The target is Dinitrogenase iron-molybdenum cofactor.

Target sequence: MKIAVPSADDRGLDSEVGRHFGRVPYYTIVSVEDDAIKEVEVVRNPFIEHQPGQIPSFLRQKGVDVIIAYGVGRRAREFFNALGISVITGAYGKVGEVVESYIRGSIRTDESWEEGPEFHRHKMGKGSRKCRDIW

Starting minibinder sequence: GPDDDSGKVLKIRASPRLARLIRRYHRRHPELFGFNGNILYDSVVYRGRRYYFIIFYDPRRPNDPFVVFMSEDPDITEEEAQRILEAFLEAQ

Predicted complex (target, then binder):
């Protein structure tokens, strides 16, 4: 099983989870076998300004089965799911701790990411504002 | 996106015609598909709108591709999305 974690830097398991799945400089890709971390690969995000679907497609080509992130917009979640990538939202803290908690089935999440300025604008009511998708 | 009714992502199982066009495109441009020739990300402009899509194509199952298709139009139908994809692929 391969797990991708959007990461604030290149420190792998010692990195912090980024706030937006697509606006991070790196992805930490963790291979898990027999409930243990077997390999850690840090890949640079190849996109300066990604288009819809680019990051889901990129991670699918890396063989990713699960993305564990803080914020993932609705259209991005739909793309991931359609590609057979499970999405965990609201993850925060150190990448290694998040992955270990997921493996144990005890991951703690903060779903207030939907309240952030990058994700929530559609809650201001119809007719006054149109929110935009954020990848 | 922010508005759950805004836009649409469709998972389209290819019609026999679309499957043939995808297979032809893969044959002509294998370099555009991912590591094992399985995944192509692309976009097309059709009647002034840009549409994004991911073609999933397994050469071992050439008659069973599917496409993940994104439209900003929430009323787009699977039939219209297939027509857009066919037009794109026929131009290739």
């Amino acid at each position: 099983m391969k797990i991708a974690v959007p990461s604030a830097d290149d420190r792998g398991l010692d990195s912090e989870v980024g706030r937006h799945f697509g606006r991070v400089p790196y992805y930490t890709i963790v291979s898990v076998e027999d409930d243990a971390i077997k390999e850690v690969e840090v890949v640079r995000n190849p996109f300066i300004e990604h288009q819809p679907g680019q990051i889901p497609s990129f991670l699918r080509q890396k063989g990713v089965d699960v993305i564990i992130a803080y914020g993932v917009g609705r259209r991005a979640r739909e793309f991931f799911n359609a590609l057979g990538i499970s999405v965990i939202t609201g993850a925060y803290g150190k990448v290694g701790e998040v992955v270990e908690s997921y493996i144990r089935g005890s991951i703690r999440t903060d779903e207030s990411w939907e309240e952030g300025p990058e994700f929530h604008r559609h809650k201001m009511g119809k007719g006054s504002r149109k929110c935009r998708d954020i990848w | 996106g922010p508005d759950d009714d805004s836009g649409k992502v469709l998972k389209i199982r290819a019609s026999p015609r679309l499957a043939r066009l995808i297979r032809r495109y893969h044959r002509r441009h294998p370099e555009l598909f991912g590591f094992n020739g399985n995944i192509l990300y692309d976009s097309v402009v059709y009647r002034g709108r840009r549409y994004y899509f991911i073609i999933f194509y397994d050469p071992r199952r050439p008659n069973d591709p599917f496409v993940v298709f994104m439209s900003e139009d929430p009323d787009i139908t699977e039939e219209e999305a297939q027509r857009i994809l066919e037009a794109f692929l026929e131009a290739q």

All structures and changes in binding described here are computed, not measured.

## Trial 1: positions 39 and 52

A variant with glutamate in place of Ile39 and isoleucine in place of Tyr52 is set against the starting design, and its predicted binding is indistinguishable. On strand 2, Glu39 trades packing against target Arg60 and Gln61 for a salt bridge to Arg60 and hydrogen bonds to Ser57 and Gln61. On strand 3, Ile52 keeps contact with target Pro52 but loses Gln51. Gains and losses may cancel, and the starting sequence remains the working design.

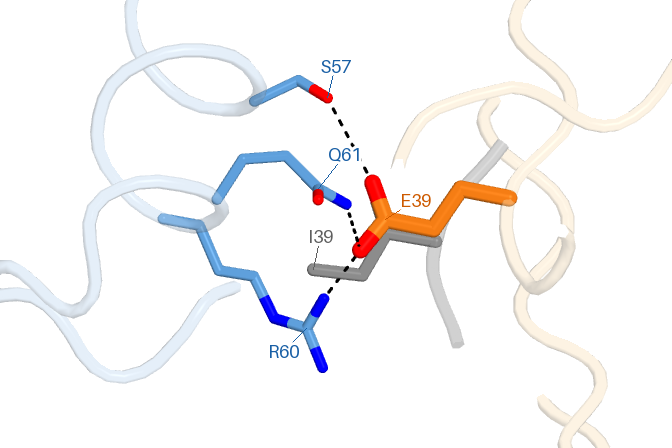
Glutamate (orange) in place of Ile39 (gray), with target Ser57, Arg60 and Gln61 in blue. These views use one predicted model apiece and draw its polar contacts as dashes; the text follows the consensus of the predictions, so the two can differ.

## Trial 2: positions 2 and 56

With aspartate in place of Pro2 and leucine in place of Phe56, the variant is predicted to bind far more tightly than the working design. In the N-terminal loop, Pro2 only grazes the target, whereas Asp2 rests against its Phe21. On strand 3, Leu56 exchanges a marginal contact with target Arg60 for hydrophobic packing against Leu83, and binder Lys11 now meets target Ala82. The trial does not separate the two substitutions, and both are carried forward.

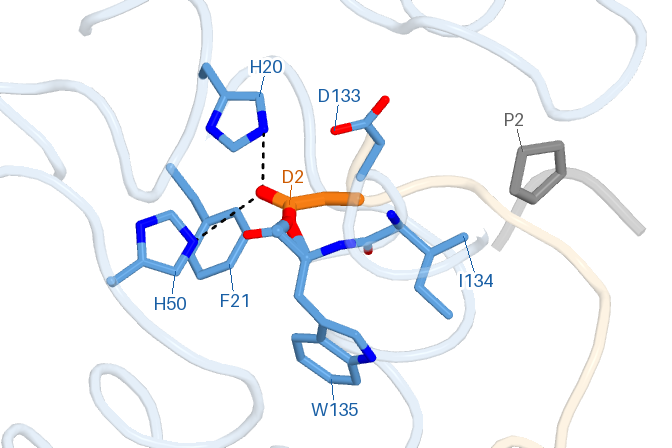
Aspartate in place of Pro2, overlaid near target His20 and Phe21.

## Trial 3: positions 3 and 56

In the modelled complex, a variant with tryptophan in place of Asp3 and phenylalanine in place of Leu56 binds far less favorably than the working design. Trp3 lies against target Arg121 but loses the aspartate's hydrogen bond to the His120 backbone. Phe56 reaches target Arg60 and Leu83, while binder Lys11 loses target Ala82. Together with trial 2, this suggests that leucine fits position 56 better, although neither trial isolates it.

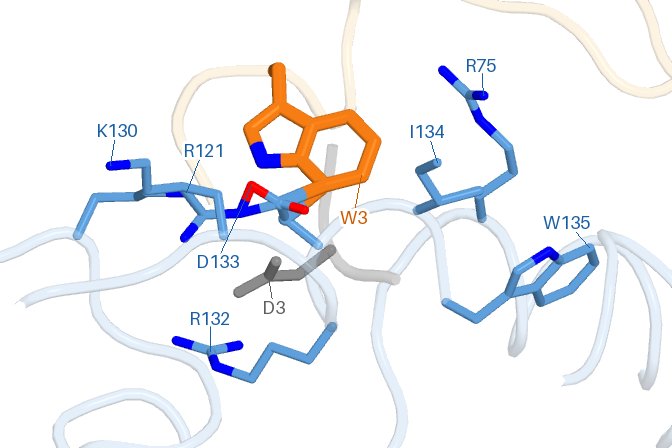
Tryptophan in place of Asp3, overlaid near target Arg75, Arg121 and Trp135.

## Trial 4: position 6

Threonine in place of Ser6 gives computed binding indistinguishable from that of the working design. This loop residue loses a backbone hydrogen bond to target Arg75 and now only brushes Arg74 and Arg75, so that bond appears to contribute little. Ser6 stays.

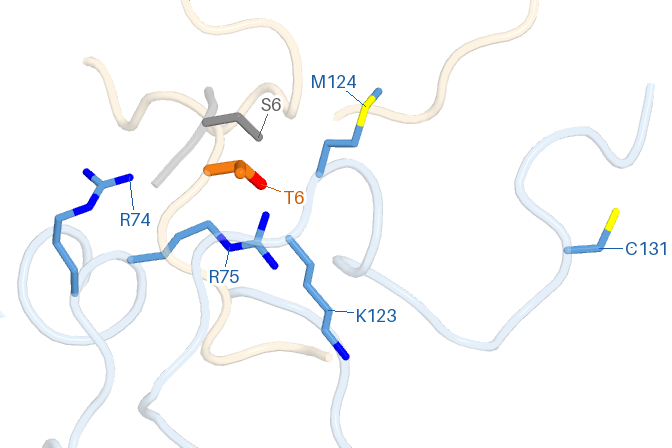
Threonine in place of Ser6, beside target Arg74 and Arg75.

## Trial 5: position 54

With valine in place of Ile54, the variant is predicted to bind more tightly than the working design. On strand 3, isoleucine touches target Gly53, Ser57, Phe79 and Leu83, while valine keeps only the hydrophobic pair, Phe79 and Leu83. Being one carbon smaller, it may relieve crowding near Gly53 and Ser57 while retaining the branched shape that suits a strand. Val54 is carried forward.

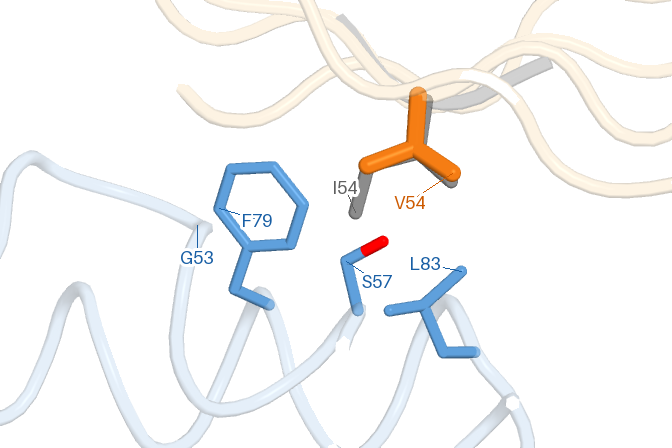
Valine in place of Ile54, among target Gly53, Ser57, Phe79 and Leu83.

## Trial 6: position 52

In the modelled complex, the variant with threonine in place of Tyr52 binds far less favorably than the working design. The tyrosine lies against target Gln51 and Pro52, whereas threonine scarcely reaches Pro52. The position probably needs a sizeable nonpolar surface to cover the proline, which isoleucine may also supply in trial 1.

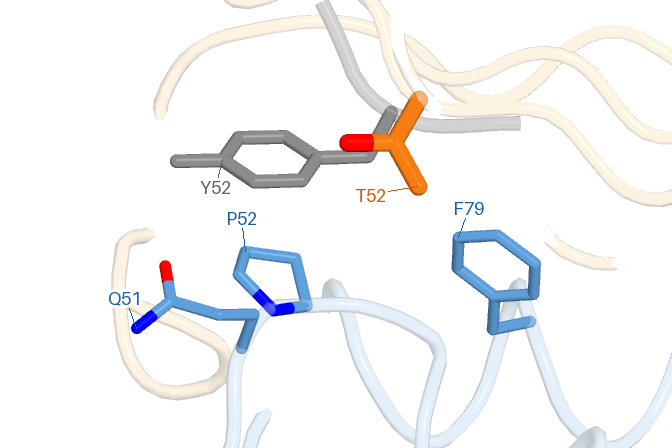
Threonine in place of Tyr52, near target Gln51, Pro52 and Phe79.

## Trial 7: position 6

The variant with glutamine in place of Ser6 is compared with the working design, and its predicted binding is indistinguishable. Ser6 now only skims target Arg75, and the longer glutamine finds no stable partner. The substitution is not kept.

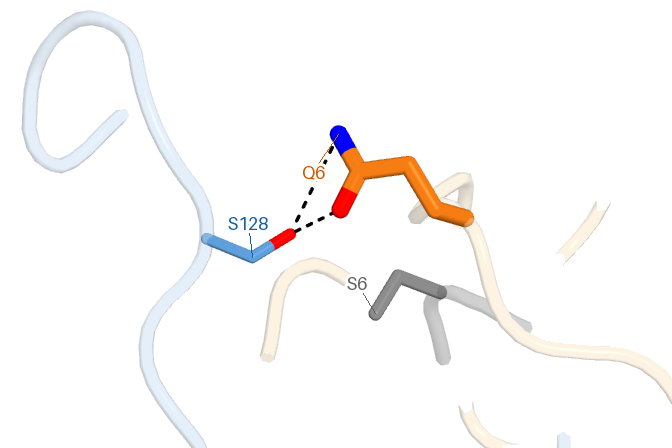
Glutamine in place of Ser6, overlaid near target Ser128.

## Trial 8: position 5

With glutamate in place of Asp5, the variant and the working design are expected to bind equally well. Packing against target Arg74 gives way to a backbone hydrogen bond with the same residue. The loop keeps its charge and its partner, which may explain the tie, and Asp5 stays.

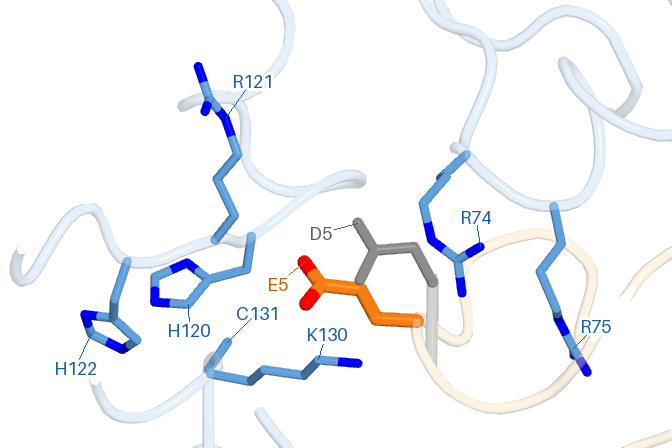
Glutamate in place of Asp5, beside target Arg74 and Arg75.

## Trial 9: position 2

In the modelled complex, the variant with glutamate in place of Asp2 binds as favorably as the working design. The aspartate's hydrogen bond to target His20 disappears without replacement, and binder Asp3 loses contact with target Phe119. Neither contact seems important, and the working design is unchanged.

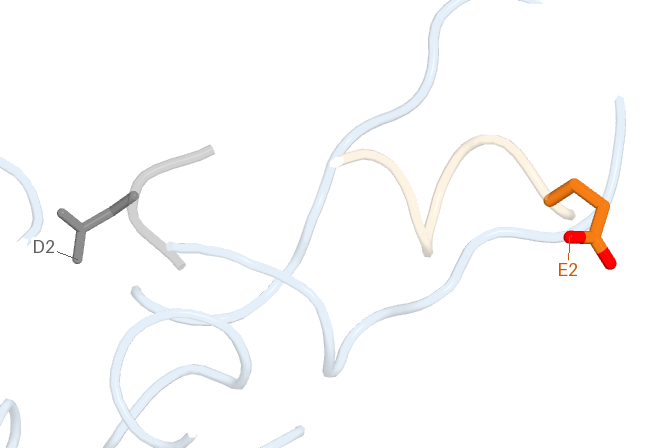
Glutamate in place of Asp2, overlaid, with no target residue close enough to draw.

## Trial 10: position 68

Isoleucine in place of Val68 gives predicted binding far inferior to that of the working design. Both side chains, on strand 4, sit against target Phe79, Ala82 and Leu83, so the contacts do not explain the loss. One possibility is that valine already fills the space against this helix, leaving no room for another carbon.

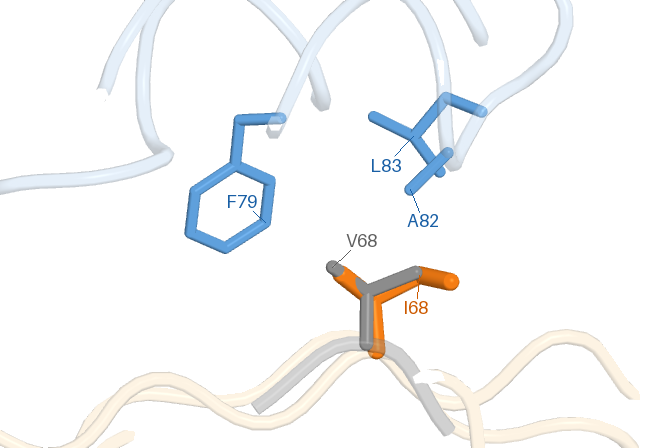
Isoleucine in place of Val68, facing target Phe79, Ala82 and Leu83.

## Trial 11: position 70

With tyrosine in place of Met70, the variant is predicted to bind more tightly than the working design. This strand 4 residue keeps its contacts with target Pro52, Arg75 and Phe79 and adds Trp135. The binder shifts on the target, and its Gly7 gains a backbone hydrogen bond to target Arg75. A broad, rigid ring plausibly suits these proline, arginine and aromatic neighbors better than flexible methionine, though the shift may also contribute. Tyr70 is carried forward.

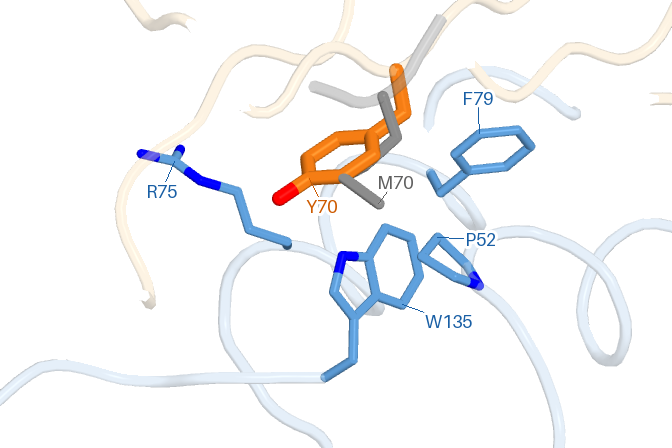
Tyrosine in place of Met70, among target Pro52, Arg75, Phe79 and Trp135.

## Trial 12: positions 9 and 41

A variant with aspartate in place of Val9 and leucine in place of Tyr41 is modelled to bind far less favorably than the working design. Val9, on strand 1, normally rests against target Glu78 and Phe79. Tyr41, on strand 2, hydrogen bonds to the backbone of target Pro52 and covers Gly53, Gln54 and Ser57. The variant cannot be placed reliably, so its contacts are unknown. Aspartate could repel target Glu78, and leucine lacks the tyrosine hydroxyl, so either or both may be responsible.

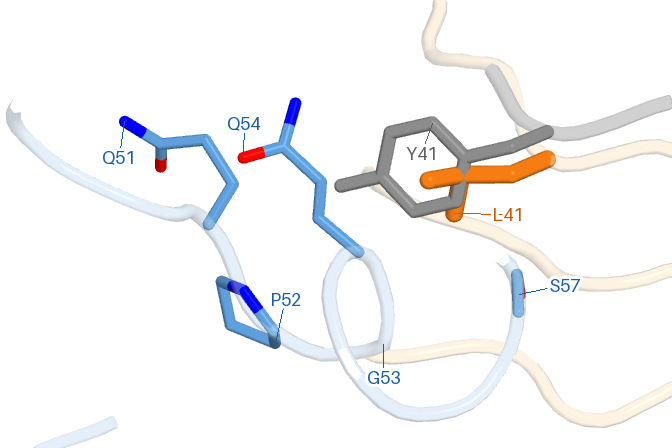
Leucine in place of Tyr41, with target Pro52, Gly53, Gln54 and Ser57.

## Trial 13: positions 2 and 4

A variant with asparagine in place of both Asp2 and Asp4 is set against the working design, and its computed binding is indistinguishable. Position 2 has no lasting contact either way, and position 4 moves from grazing target Arg129 to grazing Ile134. The two negative charges appear dispensable, and neither substitution is kept.

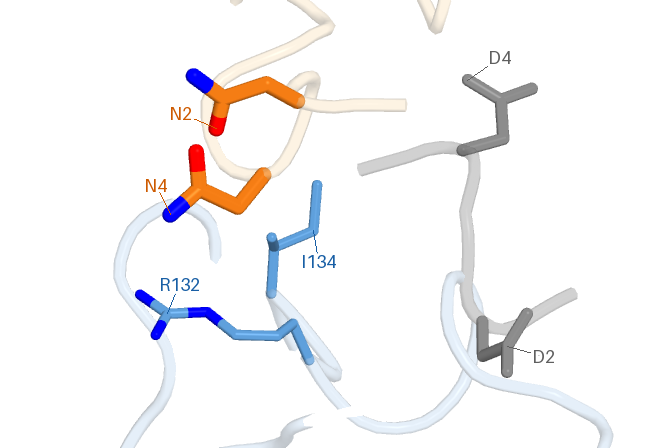
Asparagine in place of Asp2 and Asp4, overlaid near target Arg132 and Ile134.

## Trial 14: position 3

With tyrosine in place of Asp3, the variant is expected to bind about as tightly as the working design. The ring settles against target Arg132, whereas the aspartate only brushes Arg129. Packing from a loop that is probably mobile seems to add little, and Asp3 stays.

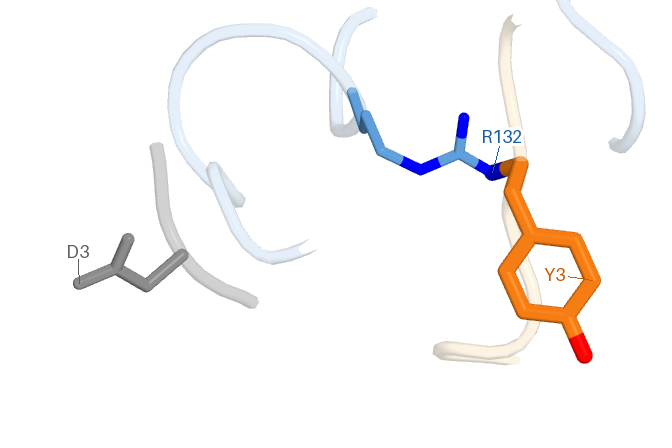
Tyrosine in place of Asp3, overlaid beside target Arg132.

## Trial 15: positions 7 and 54

In the modelled complex, a variant with glutamine in place of Gly7 and leucine in place of Val54 binds far less favorably than the working design. In the loop, Gln7 keeps the backbone hydrogen bond to target Arg75, adds packing against Arg75 and Asp133, and hydrogen bonds to the Asp133 backbone. Binder Tyr70, however, loses target Arg75. Leu54 retains target Phe79 and Leu83 and extends to Ser57, as isoleucine does. Crowding at position 54 would agree with trial 5, but disruption by Gln7 cannot be excluded.

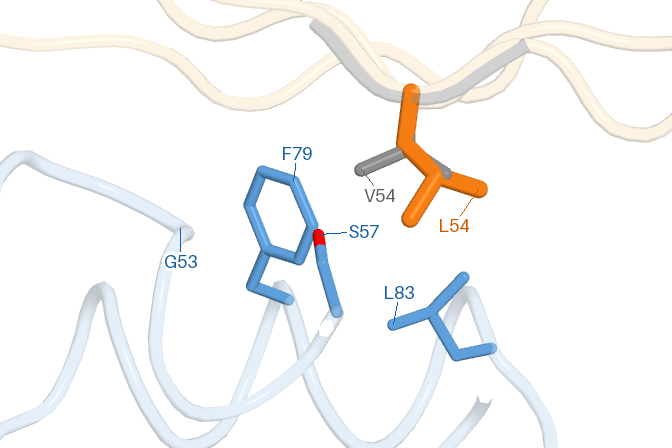
Leucine in place of Val54, among target Gly53, Ser57, Phe79 and Leu83.

## Trial 16: position 5

Glutamate in place of Asp5, now alongside Tyr70, gives predicted binding indistinguishable from that of the working design. A faint contact with target Arg75 becomes a backbone hydrogen bond, and a salt bridge forms with Arg74. Competition from water and the cost of ordering the loop may offset these gains. Asp5 stays.

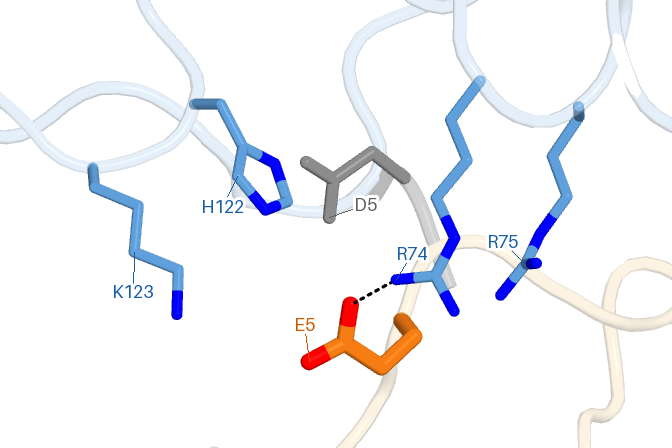
Glutamate in place of Asp5, overlaid beside target Arg74 and Arg75.

## Trial 17: position 2

With glutamine in place of Asp2, the variant and the working design are predicted to bind about equally. Neither residue holds a stable target contact, and a new backbone hydrogen bond between binder Asp5 and target Arg75 brings no evident benefit. Asp2 stays.

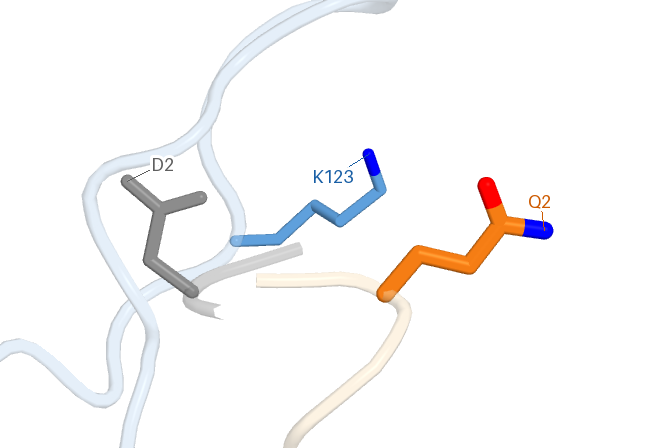
Glutamine in place of Asp2, overlaid near target Lys123.

## Trial 18: positions 4 and 39

In the modelled complex, a variant with phenylalanine in place of Asp4 and leucine in place of Ile39 binds as favorably as the working design. Position 4 remains peripheral, skimming target Arg74 instead of Arg129. Leu39 preserves the packing against target Arg60 and Gln61, whose flexible side chains may accommodate either shape. Neither substitution is kept.

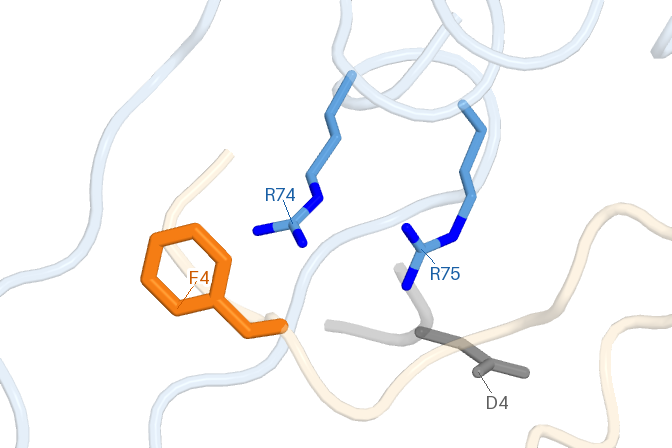
Phenylalanine in place of Asp4, overlaid near target Arg74 and Arg75.

## Trial 19: position 3

The variant with glutamate in place of Asp3 is compared with the working design, and its computed binding is indistinguishable. A glancing contact with target Arg129 is lost and nothing stable replaces it, consistent with a loosely held N-terminus. Asp3 stays.

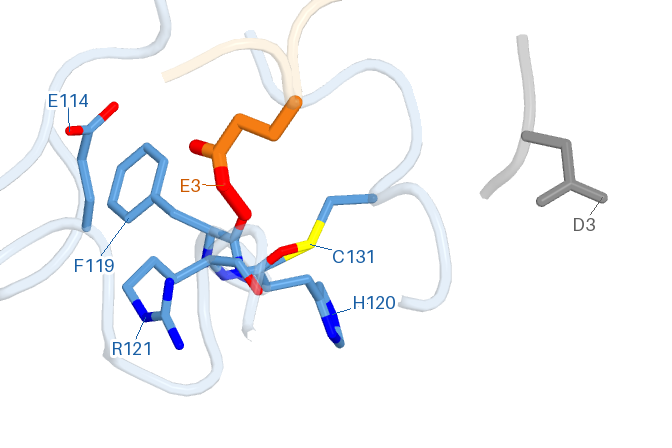
Glutamate in place of Asp3, overlaid near target Phe119, His120 and Arg121.

## The final design and what the predictions favor

The best design is the variant from trial 11, which carries Asp2, Val54, Leu56 and Tyr70. It is predicted to bind far better than the starting design, and its interface is modelled with confidence.

Final sequence: GDDDDSGKVLKIRASPRLARLIRRYHRRHPELFGFNGNILYDSVVYRGRRYYFVILYDPRRPNDPFVVFYSEDPDITEEEAQRILEAFLEAQ

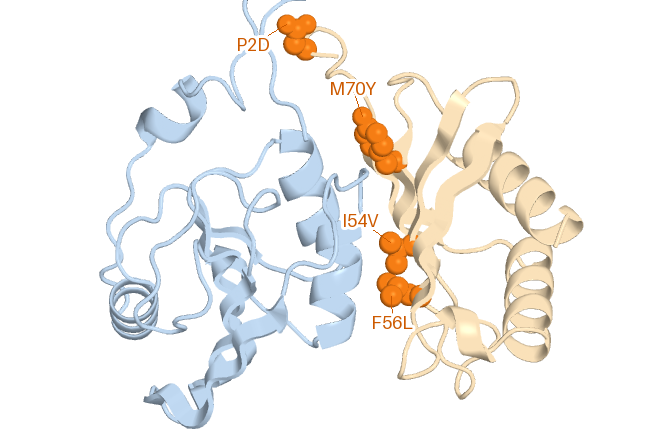
The final complex, with the target pale blue, the binder pale orange and the substituted side chains as orange spheres.

The predictions favor binder strands that fit closely against the target's helical patch of Phe79, Ala82 and Leu83. Compact hydrophobic side chains suit this patch: valine at positions 54 and 68, where isoleucine does worse, and probably leucine at 56. Large side chains are favored around target Pro52, with tyrosine preferred to threonine at binder position 52 and to methionine at 70. Binder Val9 and Tyr41 are best retained, although they are tested only together, while position 39, facing target Arg60 and Gln61, appears more tolerant.

The changes to avoid are added bulk against the helical patch, a small polar residue at position 52 and, less certainly, a negative charge beside target Glu78 or the loss of binder Gly7. Substitutions confined to binder positions 2 to 6 leave predicted binding about the same even when they add a salt bridge or hydrogen bond, so the fit of the strands appears to matter more than extra contacts from this loop.